User: The target is a bacterial VOC domain-containing protein: MPSFSHLELNVTDLDRSIDFYLSALSPLGFVLADSERGQYARLTNGRDAVLILCPVAEAYRDRPYHRKAVGLSHLAFGVESHERVDEMIAHLAQLGIPLLGEGKISSDYRRGYCTIAFEDPDRIMIEIVHHDPHYFAVLL

The starting antibody Fv is: VH: QVQLQQSGAELVKPGASVKLSCKASGYNFEYNQVYWVKQRPGQGLEWIGEIIPLKSVTNFNEKFKSKATLTVDKSSSTAYMQLSSLTSEDSAVYYCTRLNENSYWGQGTLVTVSA VL: DIQMTQSPASLSVSVGETVTITCRASENLLGHLAWYQQKQGKSPQLLVYATSDLADGVPSRFSGSGSGTQYSLKINSLQSEDFGSYYCQHHFEKTVTFGGGTKLEIK

This is the structural model for those sequences.
Amino acid sequence: MPSFSHLELNVTDLDRSIDFYLSALSPLGFVLADSERGQYARLTNGRDAVLILCPVAEAYRDRPYHRKAVGLSHLAFGVESHERVDEMIAHLAQLGIPLLGEGKISSDYRRGYCTIAFEDPDRIMIEIVHHDPHYFAVLL
Amino acid sequence: QVQLQQSGAELVKPGASVKLSCKASGYNFEYNQVYWVKQRPGQGLEWIGEIIPLKSVTNFNEKFKSKATLTVDKSSSTAYMQLSSLTSEDSAVYYCTRLNENSYWGQGTLVTVSA
Amino acid sequence: DIQMTQSPASLSVSVGETVTITCRASENLLGHLAWYQQKQGKSPQLLVYATSDLADGVPSRFSGSGSGTQYSLKINSLQSEDFGSYYCQHHFEKTVTFGGGTKLEIK
């Protein structure tokens, strides 16, 4: 069956971003799968997600990224419960990483939706979200 | 309308302790960090530390780690900072604040340490 | 720890002039830099975050720029209400650092 395979991000400082994602996403089970110094790093939760980090090409280093411009708005990782979202809040706080906006946002209690967001070193927005498995079926 | 209402000015003697309060309203207190900042008269801003009320996780400027203790009372949406073993160097205005794009600052609490 | 140096430390200028304040850091801040204004006897207020994004309600005569280790706040056509102190601030993770400040006085 076809599926979403991986996401690749171009980052300003490869080593900085590797350290960031491994520490920030460790409660989600992300570990370094392989890497080539100065070329890329492949992170995985060993189950259903692959995140690849690559250094931005030198010719494009001075081009601005902004999450409200055309391109990537944000990246979201799903978790299985509201409690797991709270666990991530505490983990990010221990790392001194602030949440964006109003912190934890919860939608209609009946749908079980809740989310937080924070920034990576390049200000790419990362969302940790929990929702009922049928949430997206309603949106179709 | 976010508000951070700080407790009133304190006049204290060297060697004493003082506990400052910061009552929050207009936003979800439990899930947002409260930062504390020191400003001596005529001088700049200096970060003391932060606390997120959810599970009371703290981070400190190493300079203040033995000087300040941060706590919260979630039921009253109030953050506290206790300053211990006060000296004249602790005479300052102390702010509680939300930093980042949703920045909002309390009005400040003046602490004066005087013999 | 990150060291941040603001310049100038103080500046005497007239209404209508254009001012640039700079902030230099000991390491790459990756754009995680904010500017605050503090008027005499008042609490600081956010002007700019993320290098160049204006906070809500901030007049367009304020602008931020920079990258890497060097950042600037520019104030075009100063108004009488713009006098006070200005601080740069870095925070991404772990620690929060403020610059030493720039006092902007009327000439």

Advisor: Every structure and effect on binding here is predicted by computation, not measured.

User: Numbering each chain sequentially, with H: for heavy, L: for light and no prefix for the target, what do L:D53E, L:F92Y and L:E93P do?

Advisor: L:D53 forms a salt bridge with R123, L:F92 rests against R16, F20, D120 and P121, and L:E93 grazes F20 and L95 to I97. The mutant is predicted to be harmless but no better, so the starting design remains the template for further changes. L:E53 hydrogen-bonds to H66 instead, L:Y92 trades R16 for E119, and L:P93 stays peripheral. Gains and losses may cancel.

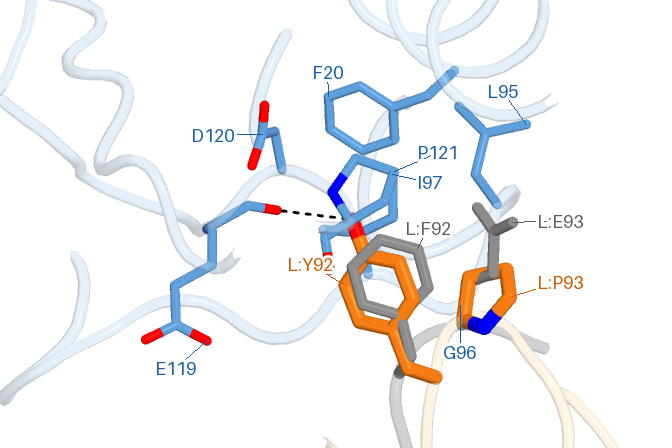
L:F92Y and L:E93P near F20, I97 and P121, with old side chains gray, new ones orange and target residues blue. The close-ups each come from a single predicted structure, whose polar contacts are dashed; the discussion ignores those that don't recur across predictions.

User: What about H:K55Y, H:N100W and L:E93L?

Advisor: The original residues only brush the target: H:K55 at A90, H:N100 at P98, and L:E93 around G96. This is a far poorer predicted binder, with no reliable placement. The larger rings may not fit, though no single change can be blamed.

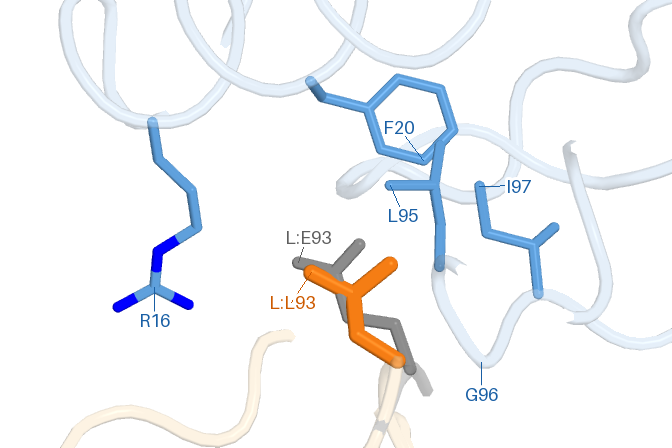
L:E93L beside R16, F20 and L95 to I97.

User: And H:N59V with L:H32A?

Advisor: H:N59 hydrogen-bonds to the A93 backbone, while L:H32 bonds to the P121 backbone and leans on R123. The modelled interface deteriorates sharply, leaving the pose uncertain. Neither new side chain can hydrogen-bond, which may be the cause.

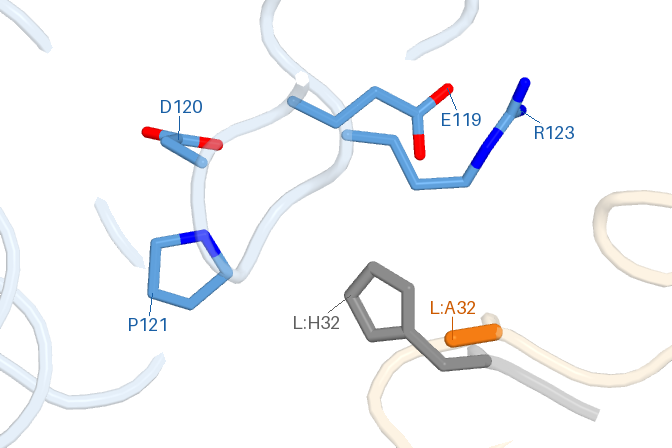
L:H32A with E119, D120, P121 and R123.

User: What does H:N32T do alone?

Advisor: H:N32 hydrogen-bonds to the E102 backbone. By the score, the mutant is level with the template and is not kept. Threonine only skims E102 and G103, but H:N28 gains a bond to the K104 backbone, perhaps compensating.

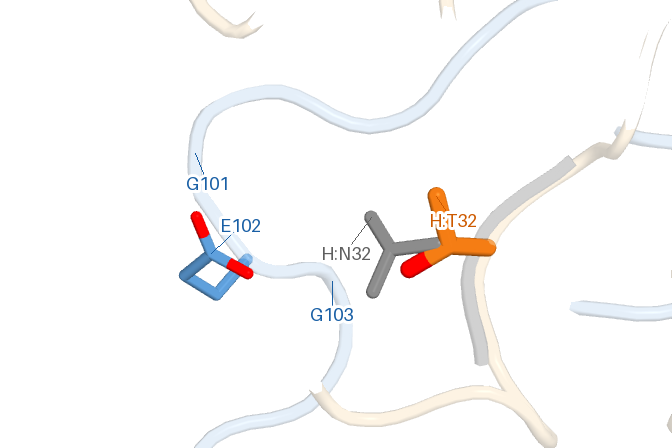
H:N32T next to G101, E102 and G103.

User: How do H:V57Y and L:E93V fare?

Advisor: H:V57 lies against helix residues A90, A93 and Q94, whereas L:E93 makes only glancing contacts. The pair is inferior by the score. H:Y57 keeps the same partners and L:V93 meets I97, but the H:N59 bond to A93 disappears, as do the contacts of H:L54 with D86 and L:H91 with P98. Either replacement may displace its neighbours.

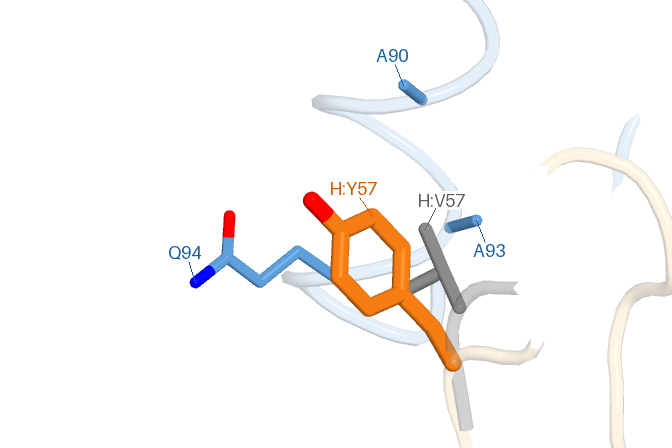
H:V57Y with A90, A93 and Q94.

User: What happens with just L:F92I?

Advisor: The L:F92 ring sits among R16, F20, D120 and P121. Replacing it is predicted to be very harmful, and no dependable pose emerges. Isoleucine is also hydrophobic, so this site probably needs the flat shape and reach of an aromatic ring.

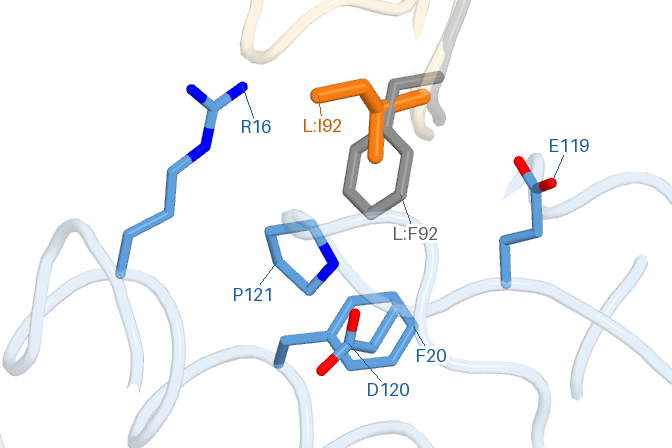
L:F92I among R16, F20, D120 and P121.

User: And H:Y27L plus H:I52V?

Advisor: H:Y27 hardly reaches E102, and H:I52 contacts A93. The modelled interface neither improves nor deteriorates, so the template stays. Valine still meets A93, which may explain the tolerance. H:V57 loses A90, while H:N28 gains a bond to the K104 backbone.

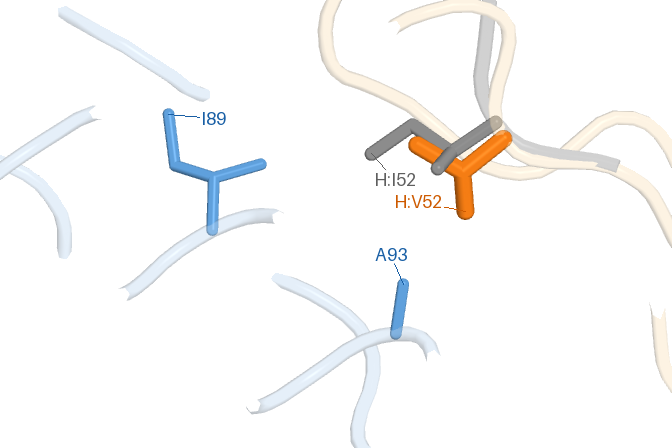
H:I52V beside I89 and A93.

User: What comes of H:K55Q, H:N100F and L:H32L?

Advisor: H:K55 and H:N100 just graze A90 and P98, respectively, while L:H32 bonds to the P121 backbone and rests on R123. The combination is predicted to be very harmful, and its pose is unreliable. Leucine cannot make the histidine's hydrogen bond, and a ring at H:100 may crowd the interface, but these effects cannot be separated.

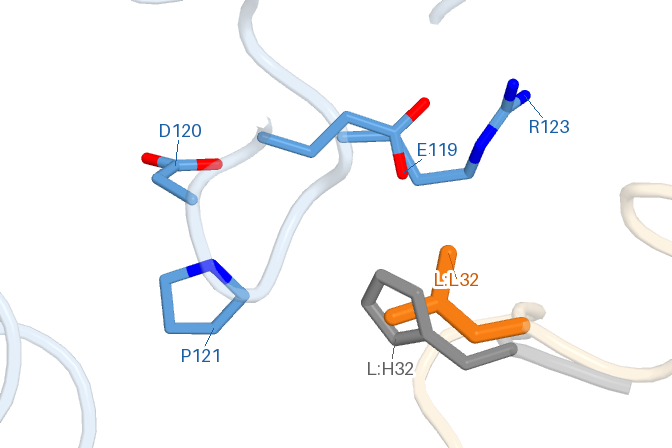
L:H32L laid onto the template's pose, near E119, D120, P121 and R123.

User: What of H:Q33G, H:I52K and L:F92N?

Advisor: H:Q33 lightly touches A93 and I97 to L99, H:I52 rests on A93, and L:F92 occupies its site by F20. The mutant is far inferior by the score and cannot be placed with confidence. Making two hydrophobic contacts polar is a plausible cause, although the glycine may contribute.

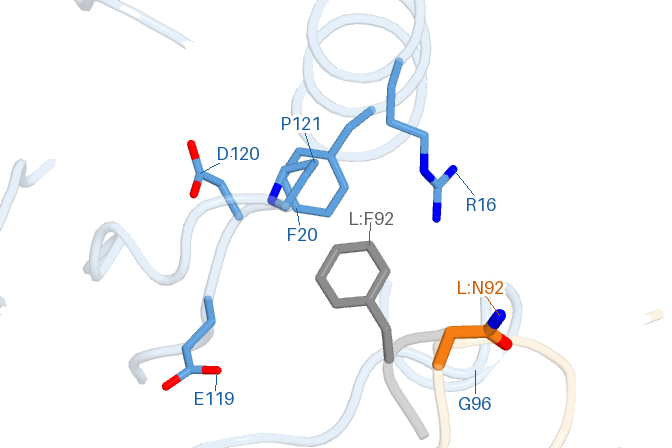
L:F92N laid onto the template's pose, near R16, F20 and P121.

User: How does H:I52L do by itself?

Advisor: H:I52 has A93 as its only close partner. The change is predicted to be helpful, and this mutant becomes the template. Leucine keeps A93 and adds I89. Branching farther from the backbone probably lets it cover more of the helix's nonpolar face than isoleucine or valine.

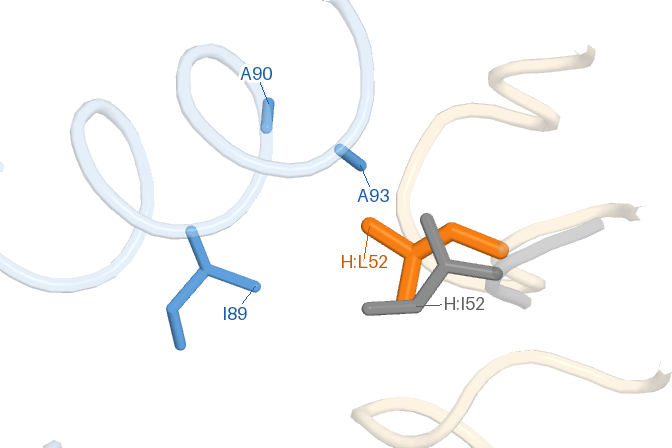
H:I52L with I89, A90 and A93.

User: What about H:L52V with L:F92T?

Advisor: H:L52 spans I89 and A93, and L:F92 now contacts F20, D120 and P121. The result is a much poorer predicted binder without a settled pose. Since valine was tolerated earlier at H:52, losing the ring is likely the larger cost.

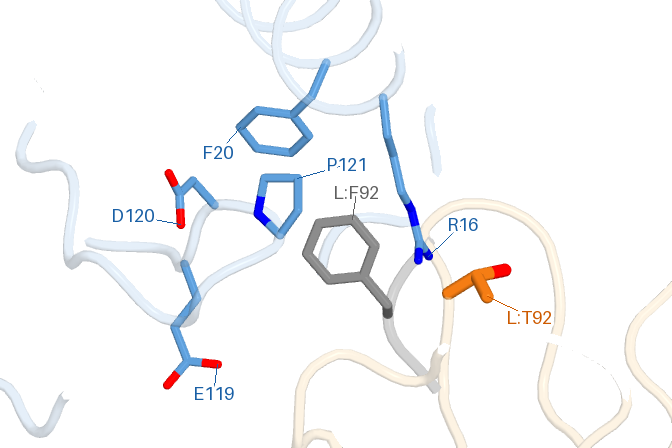
L:F92T laid onto the template's pose, near F20, D120 and P121.

User: And H:L54E, L:F92Y and L:E93A?

Advisor: H:L54 lies against D86 and I89, L:F92 against F20, D120 and P121, and L:E93 is marginal. Together the changes are predicted to be harmful. Tyrosine keeps the ring's partners and L:A93 stays marginal, but H:E54 scarcely engages the helix, while H:L52 loses I89 and H:V57 loses A90. Repulsion between the glutamate and D86 may loosen this patch.

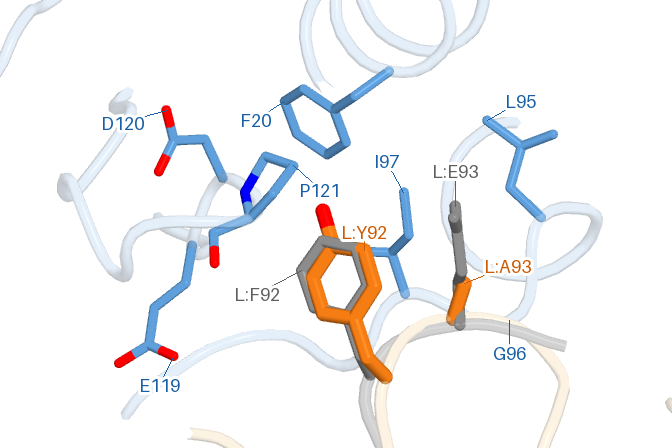
L:F92Y and L:E93A near F20, G96 and P121.

User: What do L:L30Y and L:T95R do?

Advisor: L:L30 touches T12, R16 and P121, while L:T95 has no consistent target contact. The modelled interface improves, and both changes enter the template. L:Y30 keeps T12 and R16 and exchanges P121 for D13, to which it hydrogen-bonds. L:R95 finds no steady partner, and L:K94 loses a backbone bond to L95. The D13 bond may help, but neither change is tested alone.

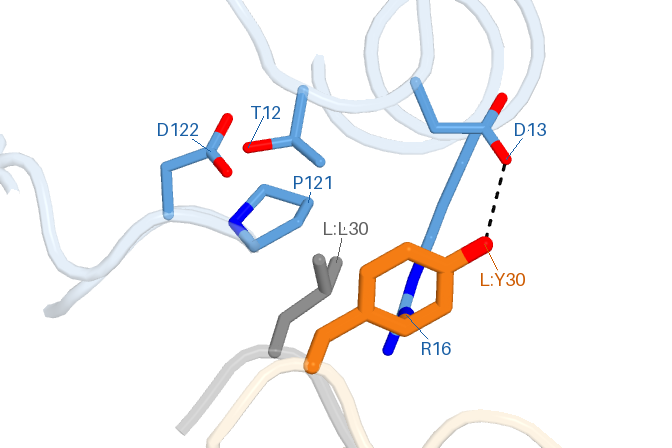
L:L30Y with T12, D13, R16 and P121.

User: How about H:N102F, L:Y30G and L:D53E?

Advisor: H:N102 hydrogen-bonds to the G101 backbone, L:Y30 contacts T12, D13 and R16, and L:D53 pairs with R123. This mutant is superior by the score and becomes the template. H:F102 lies against G101 and E102, L:E53 bonds to H66, and L:G30 gives up the tyrosine's contacts. Elsewhere, H:Y31 gains a bond to D86, L:H32 reaches E119, and H:E101 no longer sits near that like-charged residue, though H:N32 loses its E102 bond. New packing and less repulsion may outweigh the losses, but the credit cannot be divided.

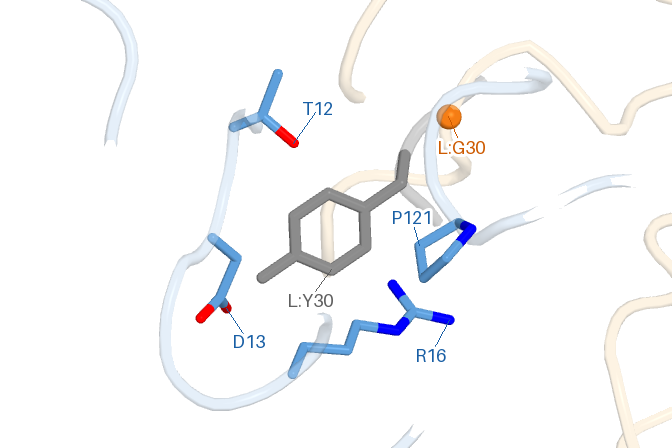
L:Y30G with T12, D13, R16 and P121.

User: Which design is best overall?

Advisor: That last mutant, a far better predicted binder than the start, carries H:I52L, H:N102F, L:L30G, L:D53E and L:T95R: VH: QVQLQQSGAELVKPGASVKLSCKASGYNFEYNQVYWVKQRPGQGLEWIGEILPLKSVTNFNEKFKSKATLTVDKSSSTAYMQLSSLTSEDSAVYYCTRLNEFSYWGQGTLVTVSA VL: DIQMTQSPASLSVSVGETVTITCRASENLGGHLAWYQQKQGKSPQLLVYATSELADGVPSRFSGSGSGTQYSLKINSLQSEDFGSYYCQHHFEKRVTFGGGTKLEIK

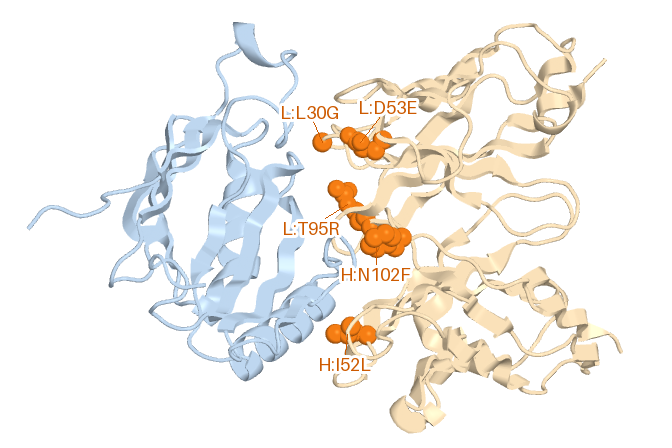
The whole complex, with the target pale blue, the binder pale orange and side chains that differ from the start as orange spheres.

User: What does this target want from a binder?

Advisor: The predictions favor an aromatic ring at L:92, against F20 and P121, and leucine at H:52, across I89 and A93. Single changes support both. Along the same helix, they favor nonpolar H:L54 and compact H:V57, flanked by hydrogen bonds from H:Y31 and H:N59. L:H32 bonds to the target's backbone around P121.

Phenylalanine at H:102, glycine at L:30 and glutamate at L:53 are supported only as a group. The value of L:R95 is unclear, as it ends up near the like-charged R16.

The predictions argue against non-aromatic residues at L:92. Less certainly, because the changes came in combinations, they also disfavor charge at H:52 or H:54, large rings at H:57 or H:100, and nonpolar replacements for H:N59 or L:H32.